Client: The target is a DUF6650 family protein from an unclassified Bradyrhizobium, possibly just one domain of it.

Its sequence: MASHGKKVRVKSVSLSVLGFGGGVGWEISDAEQKAVQGLIAYLEDRRILFNTPDQQMREKADPSVDDIRSECTDVIGKLDSKSPAEAAVRGIRRACHQFLSEIGGPGRNEADFYLALGELRGAVGLHVAALSQAYNVGVEDQLARILPKDD

My starting 70-residue minibinder: DEELSEEEAEDIIEKAEKAKKEGNKEELKELIQQAIDTENYLYAAILIIIYAKMLRKKRKKKKKKKKKKK

Predicted starting complex, target first:
């Protein structure tokens, strides 16, 4: 029986790890690595980010995205100011703010929801890719669906 | 500054692609830090990915050299 979220495929992405340590003043502490790992694991459990959209998801989208925004705020408190990790997590939080506010605004119909969701997933996917590569953290197959494609 | 203008963003990406072609990782790191310092998080992420692509290309080239040596 095939299991969901096969991790082995995504580990090959981590071979493109960025060399942020040493030389130019960027340091990757164990604490930051663990915070990034925790956030990615959290995001892997957020079906709003990668499952096929349906009526139930649309109805629960705002509280779901607000949970992500709140988790990003907590994670930011664990990161060094202006580190690449903090920047990426602030980017995810900003994308959540945008989804919850003016892009998705009052009277949001089904088409507007899909557009806002696509913008959210695109932005989150970009920041997760940056985190994964900078901090050598793997991404499960389901969340990997929103990562930008390699060219 | 709150957001980059379209011109500034295009200039930064152009500089990043040029640095990637030249293998100039110090220039790319400077561009990444600049984006972070100005709170341009989307562009910081783009630049980090460009940087990662450059490093992957260099590592692939090094592996080929070692293989040919042996």
């Amino acid at each position: 029986m095939a299991s969901h979220g096969k991790k082995v495929r995504v580990k090959s992405v981590s071979l493109s790890v960025l060399g942020f340590g040493g030389g130019v003043g960027w340091e990757i502490s164990d604490a930051e690595q663990k915070a990034v790992q925790g956030l990615i694991a959290y995001l892997e459990d957020r079906r709003i980010l990668f499952n096929t959209p349906d009526q139930q998801m649309r109805e629960k989208a705002d509280p779901s995205v607000d949970d992500i925004r709140s988790e990003c705020t907590d994670v930011i408190g664990k990161l060094d100011s202006k580190s690449p990790a903090e920047a990426a997590v602030r980017g995810i939080r900003r994308a959540c703010h945008q989804f919850l506010s003016e892009i998705g605004g009052p009277g949001r119909n089904e088409a507007d929801f899909y557009l806002a969701l696509g913008e959210l997933r695109g932005a989150v996917g970009l920041h997760v890719a940056a985190l994964s590569q900078a901090y050598n953290v793997g991404v499960e197959d389901q969340l990997a669906r929103i990562l930008p494609k390699d060219d | 500054d709150e957001e980059l203008s379209e011109e500034e963003a295009e200039d930064i990406i152009e500089k990043a692609e040029k640095a990637k072609k030249e293998g100039n990782k110090e220039e790319l790191k400077e561009l990444i830090q600049q984006a972070i310092d100005t709170e341009n998080y989307l562009y910081a992420a783009i630049l980090i990915i460009i940087y990662a692509k450059m490093l992957r290309k260099k590592r692939k080239k090094k592996k080929k050299k070692k293989k040919k040596k042996k």

What is the site like?

Consultant: It combines a helical face of the target, including Ala87, Arg94, Leu126 and Ala130, with loops bearing Phe20, Val24 and Trp26. The binder meets it mainly through its second and third helices. All structures and binding outcomes here are computed, and none has experimental support.

Client: The starting design is our incumbent, the best so far. Is a design with Glu39 to Gln, Tyr41 to Glu and Arg59 to Gly a poorer binder?

Consultant: Yes, it is predicted to be poorer. Position 39 loses its backbone hydrogen bond to the target's Arg94, while Arg59 only grazed the target anyway. Glu41 keeps Tyr41's contacts with target Ala87, Arg90 and Gly91 and forms a salt bridge to Arg94. That charge pair may not repay the loss of a broad ring, but the mutations are not separated.

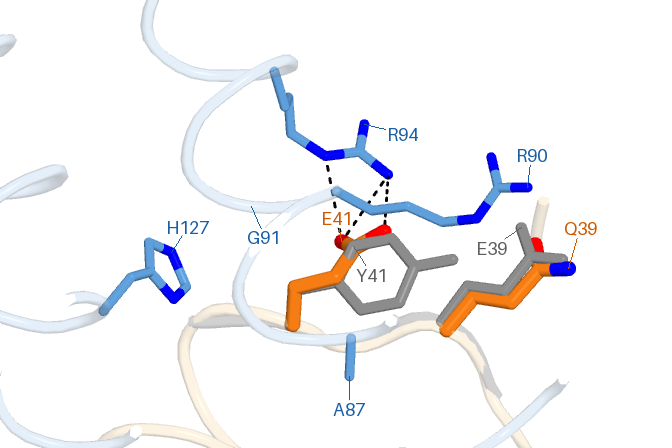
Tyr41 to Glu and Glu39 to Gln near target Ala87, Arg90, Gly91 and Arg94, with old side chains gray, new ones orange and target residues blue. The close-ups each come from a single predicted structure, whose polar contacts are dashed; the text counts only contacts that most of the models share.

Client: What's the binding outcome of Tyr41 to Ile, Ile46 to Lys and Ile48 to Thr?

Consultant: A large predicted reduction, with no reliable pose. In the incumbent, Ile46 rests on the target's Leu126 and Ile48 on its Ala130. Making both polar while removing the Tyr41 ring plausibly strips too much nonpolar surface from the third helix.

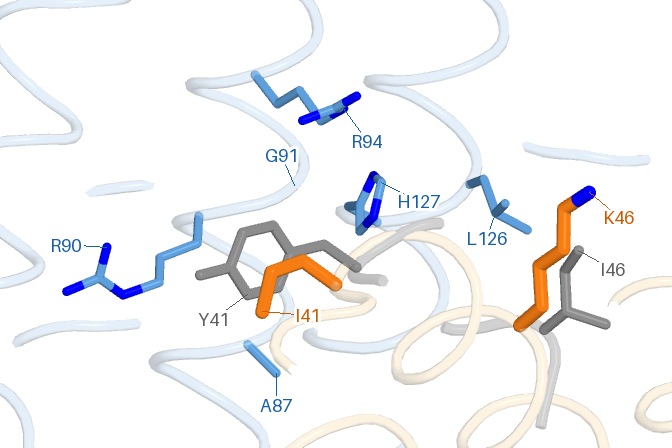
Tyr41 to Ile and Ile46 to Lys, with target Arg90, Arg94, Leu126 and His127.

Client: Should I expect Ile46 to Met to leave binding intact, or change it?

Consultant: Leave it intact, by prediction, so the incumbent stays. Methionine is also hydrophobic and keeps the contact with target Leu126. Elsewhere, binder Leu55 leaves target Leu18 and binder Arg56 loses its salt bridge to target Asp150, apparently at little net cost.

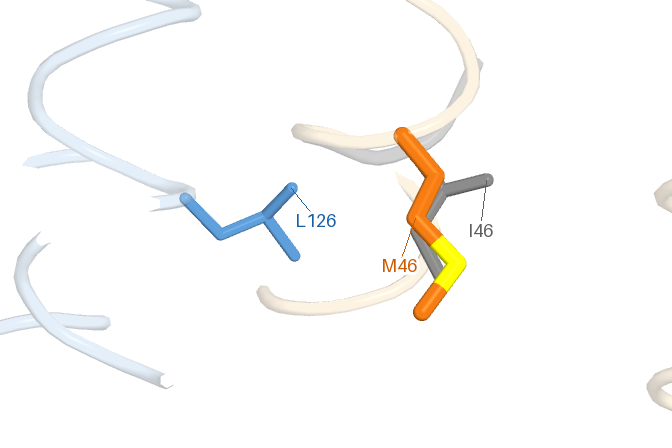
Ile46 to Met beside target Leu126.

Client: Does a design with Glu26 to Ile, Tyr41 to Arg and Arg56 to Leu lose or gain affinity?

Consultant: It loses a great deal of predicted affinity, and its placement becomes uncertain. Binder Glu26 hardly reached target Val24, and Leu56 cannot pair with target Asp150. Arg41 would bring positive charge beside the target's Arg90 and Arg94, so repulsion is a reasonable suspect, though not an isolated one.

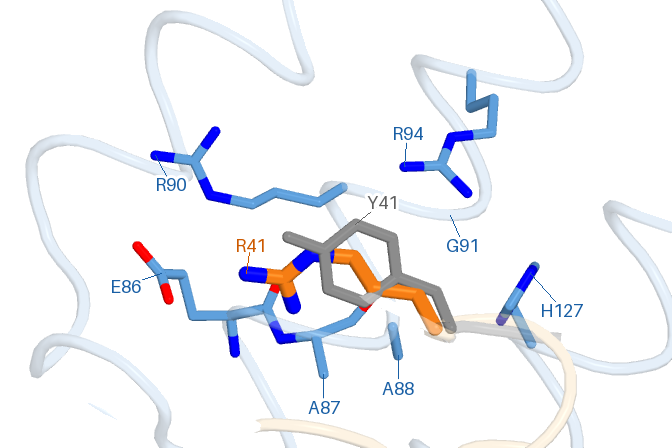
Tyr41 to Arg, overlaid on the incumbent's pose, near target Ala87, Arg90 and Arg94.

Client: What would you expect from Ile36 to Lys?

Consultant: Expect much weaker binding. Ile36, in the second helix, lies against the target's Lys82, Pro84 and Ala87. Lysine keeps Ala87 and hydrogen bonds to the Lys82 backbone, but gives up Pro84. The binder shifts, and its Gln33 loses a hydrogen bond to target Trp26. This pocket seems to suit a branched hydrophobe better than a long, charged chain.

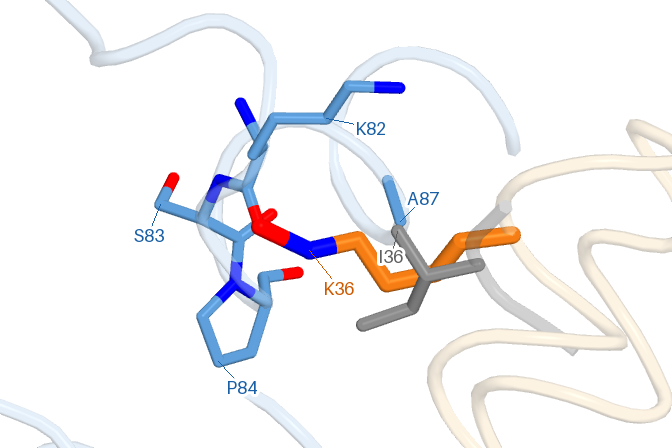
Ile36 to Lys among target Lys82, Ser83, Pro84 and Ala87.

Client: What are Asp37 to Ser, Ile46 to Met and Leu55 to Phe likely to do to binding?

Consultant: Likely nothing, according to the prediction, and the incumbent stands. Position 37 still only brushes target Lys82, and Met46 holds target Leu126. In a shifted pose, Phe55 meets target Val24 where leucine met Leu18, which suggests the loop offers alternative hydrophobic partners.

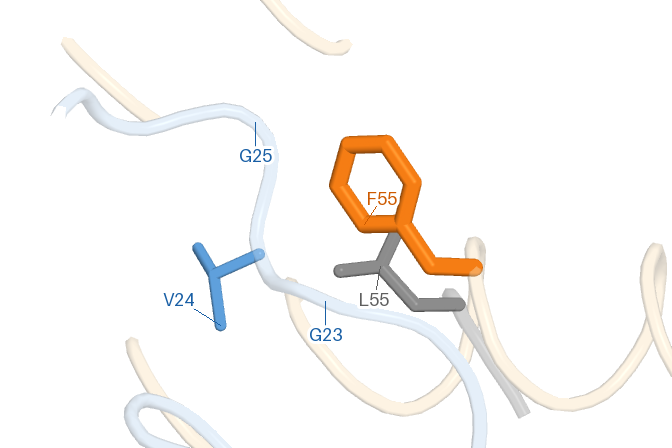
Leu55 to Phe near target Gly23, Val24 and Gly25, with the old binder overlaid on the new pose.

Client: Is a design with Ala45 to Gly, Ile48 to Leu and Leu55 to Ala a poorer binder?

Consultant: Yes, far poorer in the model, with no dependable pose. Ala45 sits against the target's Leu126 and His127; glycine removes its methyl group and tends to loosen helices. Leu48 changes the shape facing target Ala130, and Ala55 has less reach toward target Leu18. Any of these could contribute.

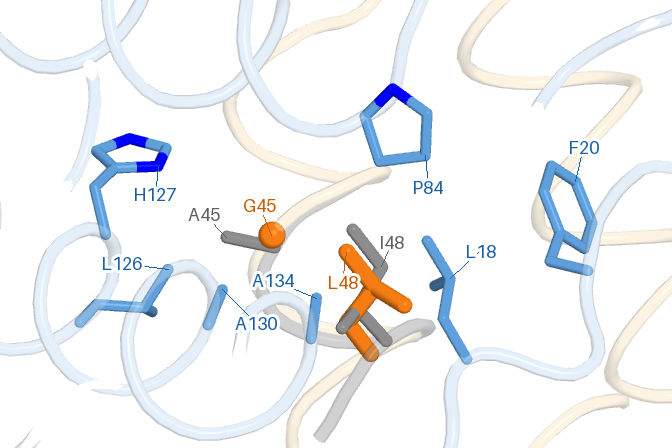
Ile48 to Leu and Ala45 to Gly, with target Leu126, His127, Ala130 and Ala134.

Client: What's the outcome of Ile48 to Tyr?

Consultant: A large reduction in predicted binding. Tyrosine keeps target Ala130 and adds Trp26 and Ala134, but binder Gln33 loses its hydrogen bond to Trp26 and binder Leu55 leaves target Leu18. The bulky ring probably gains its contacts at its neighbours' expense.

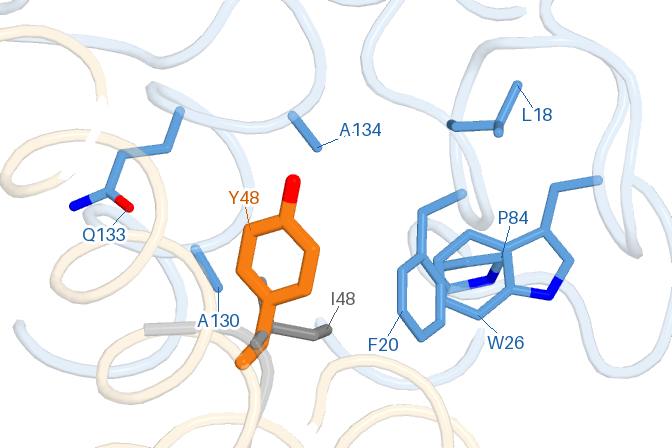
Ile48 to Tyr among target Trp26, Ala130 and Ala134.

Client: Should I expect Ile48 to Ala to leave binding intact?

Consultant: Expect a change, much for the worse, and no trustworthy pose. Alanine probably leaves a gap over target Ala130. Since both a larger and a smaller side chain fare badly on their own, this position appears to need a close fit.

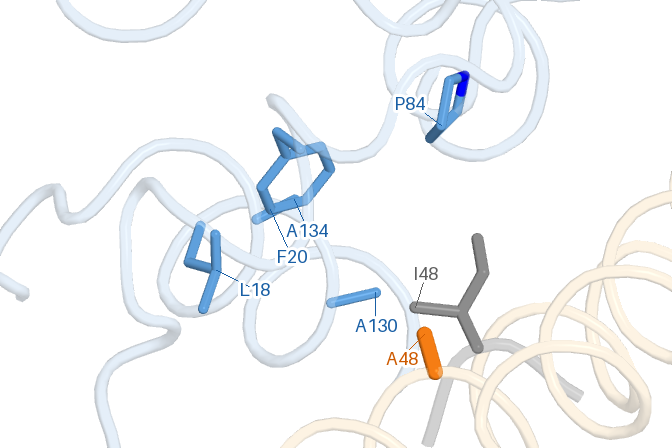
Ile48 to Ala near target Pro84, Ala130 and Ala134.

Client: Do Lys20 to Ala, Tyr51 to Phe and Leu55 to Ile lose or gain affinity?

Consultant: They gain predicted affinity, and this design becomes the incumbent. Binder position 20, in the first helix, has no stable target contact either way. The pose shifts: Phe51 meets target Leu15 where tyrosine met Leu18 and Phe20, and Ile55 lacks a steady partner. Binder Gln33 gains a hydrogen bond to the target's Lys82 backbone, while the salt bridge to target Asp150 goes. Dropping a hydroxyl may suit this greasy loop, but no single mutation can be credited.

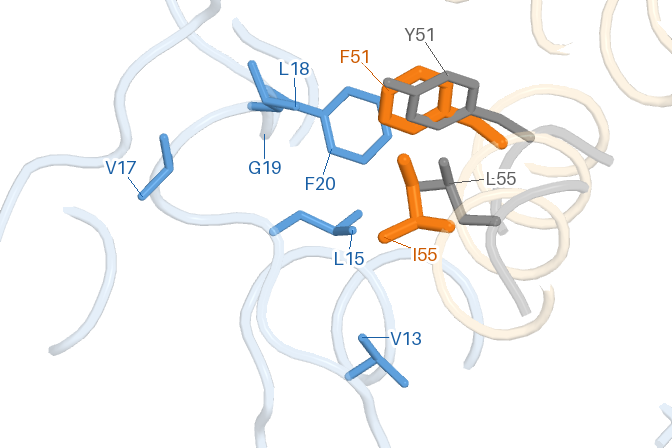
Tyr51 to Phe and Leu55 to Ile beside target Leu15, Val17, Leu18 and Phe20.

Client: What would you expect from Lys29 to Leu, Glu39 to Trp and Ile49 to Tyr?

Consultant: Expect far weaker binding, with no convincing pose. In the incumbent, Lys29 lies on target Trp26, Glu39 makes a backbone hydrogen bond and a salt bridge with target Arg94, and Ile49 covers target Ala129 and Ala130. Tryptophan cannot make that salt bridge, and tyrosine may crowd the alanines.

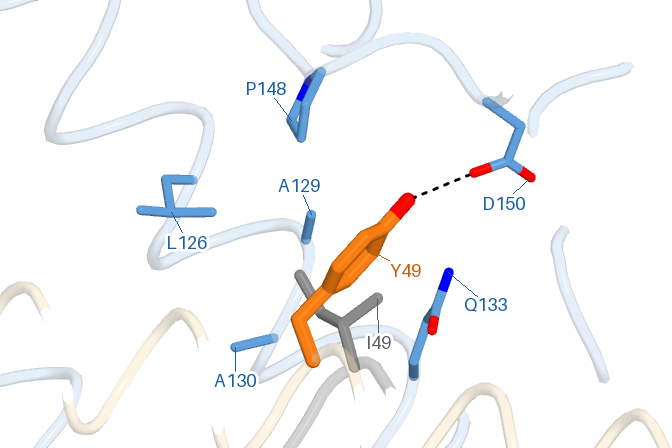
Ile49 to Tyr near target Leu126, Ala129, Ala130 and Gln133.

Client: What's Lys62 to Ala likely to do?

Consultant: Likely nothing to predicted binding, so it is not kept. Neither side chain engages the target steadily. As the pose moves, binder Lys29 picks up target Phe20 and binder Gln33 loses its bond to the target's Lys82 backbone.

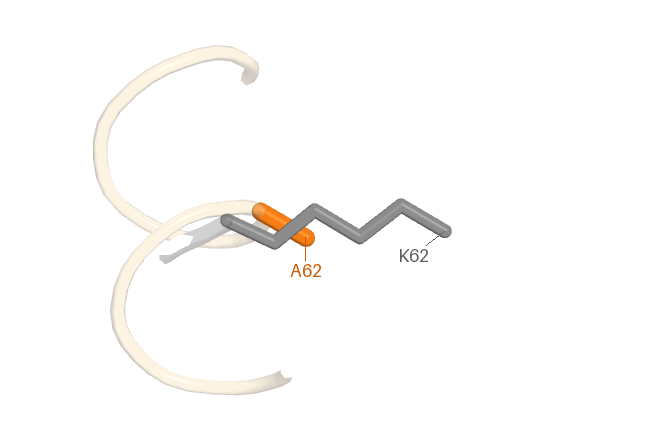
Lys62 to Ala, with no target residue near enough to draw.

Client: Is the Tyr41 to Thr design a poorer binder than the incumbent?

Consultant: Yes, it is predicted to be far poorer. Threonine keeps target Ala87 and Gly91 and hydrogen bonds to Arg94, but loses Arg90. The binder shifts, its Glu39 loses both links to Arg94, and its Ile48 leaves target Pro84. This lone mutation suggests that the ring, spread across the target helix, steadies the surrounding interface.

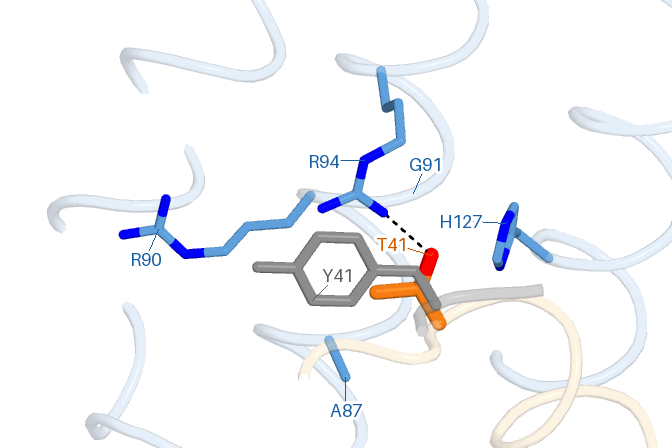
Tyr41 to Thr against target Ala87, Arg90, Gly91 and Arg94.

Client: What's the binding outcome of Lys25 to Ala?

Consultant: A predicted improvement, giving a new incumbent. Lys25 had no lasting target contact, whereas alanine nestles against the target's Phe20 and Val24. In the adjusted pose, binder Lys29 touches target Gly25 and hydrogen bonds to its backbone, and binder Ile55 reaches target Val17. Removing a long, charged chain probably lets the hydrophobic loop settle closer.

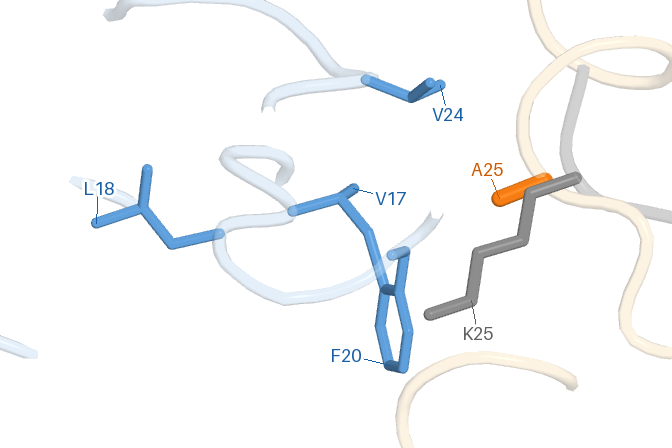
Lys25 to Ala beside target Val17, Leu18, Phe20 and Val24.

Client: Should I expect Asp1 to Ser to leave binding intact?

Consultant: Yes, it is modelled as intact, and the incumbent stays. The binder's terminal aspartate only skims target Gln98, so little seems lost when serine makes no regular contact.

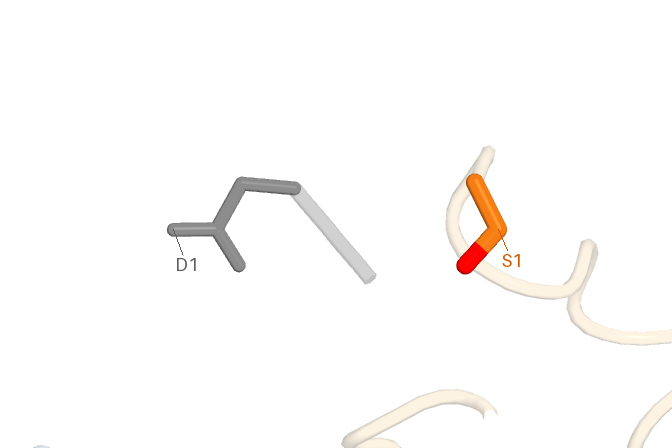
Asp1 to Ser, with the old binder overlaid on the new pose and no target residue near enough to draw.

Client: Do Ile32 to Ala, Leu42 to Lys and Lys58 to Leu lose or gain affinity?

Consultant: They lose much predicted affinity. Ala32 still meets target Trp26, with a smaller side chain. Leu42 rested on target Leu126, whereas lysine scarcely reaches His127, and position 58 loses target Phe20. The pose shifts, also parting binder Ile55 from target Val17. Thinner packing in several places is a plausible cause.

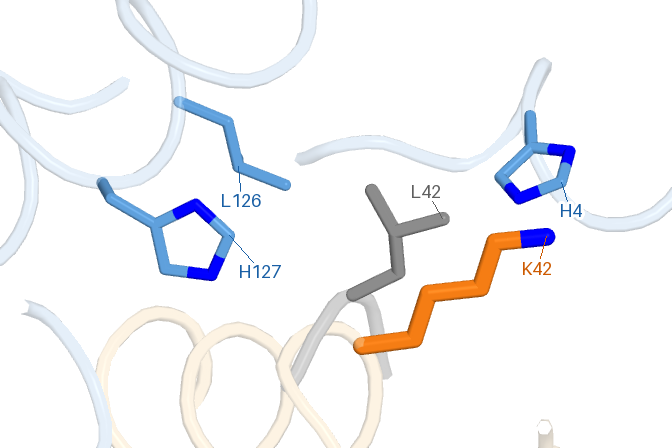
Leu42 to Lys near target Leu126 and His127.

Client: What would you expect from Glu26 to Ala?

Consultant: Expect roughly unchanged binding, so the incumbent remains. Binder Glu26 leans on target Val24 and alanine only grazes it, suggesting that this contact contributes little.

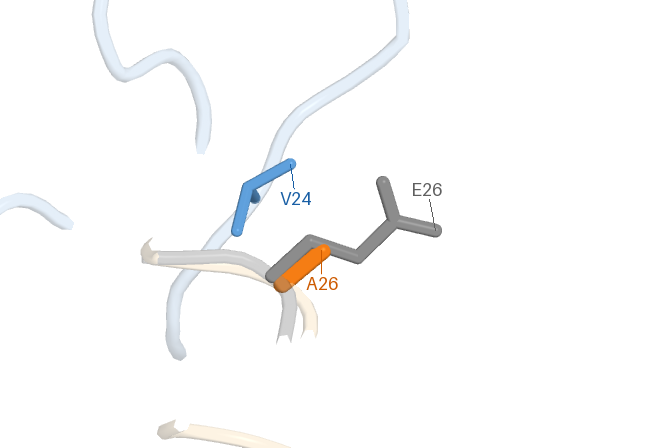
Glu26 to Ala beside target Val24.

Client: Which design is best overall?

Consultant: The one carrying Lys20 to Ala, Lys25 to Ala, Tyr51 to Phe and Leu55 to Ile. It is predicted to bind better than the start, with a confidently modelled interface.

Its sequence: DEELSEEEAEDIIEKAEKAAKEGNAEELKELIQQAIDTENYLYAAILIIIFAKMIRKKRKKKKKKKKKKK

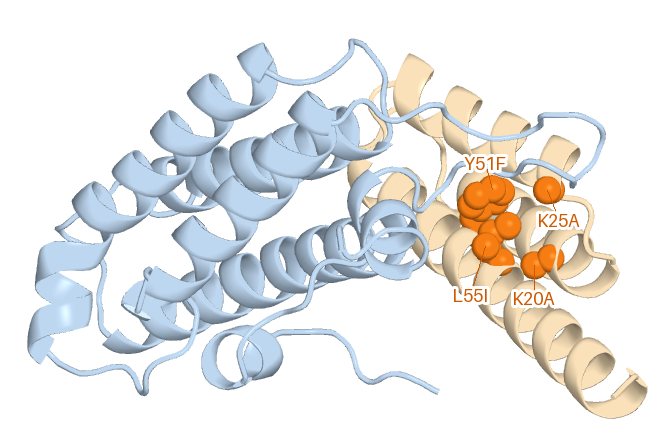
The whole final complex, with the target pale blue, the binder pale orange and side chains that differ from the start as orange spheres.

Client: What does this target want from a binder?

Consultant: The predictions favor closely fitted, largely nonpolar packing. Against the target's helices, they favor the binder's Tyr41 ring across Ala87, Arg90, Gly91 and Arg94, with isoleucine at 36 by Lys82 and Ala87 and at 48 by Pro84 and Ala130. Binder Leu42, Ala45, Ile46 and Ile49 cover the patch from target Leu126 to Ala130, though only position 46 is varied alone, and it accepts methionine.

At the target's loop, they favor a small residue at binder position 25, against Phe20 and Val24. The best design also puts its Ile32 and Phe51 on target Trp26 and its Ile55 on target Val17 and Phe20. Its hydrogen bonds come from Lys29, Gln33, Arg56 and the Glu39 backbone.

The predictions argue against losing the ring at binder position 41, putting lysine at 36, or making 48 much larger or smaller. In these designs, a new polar contact does not make up for lost packing.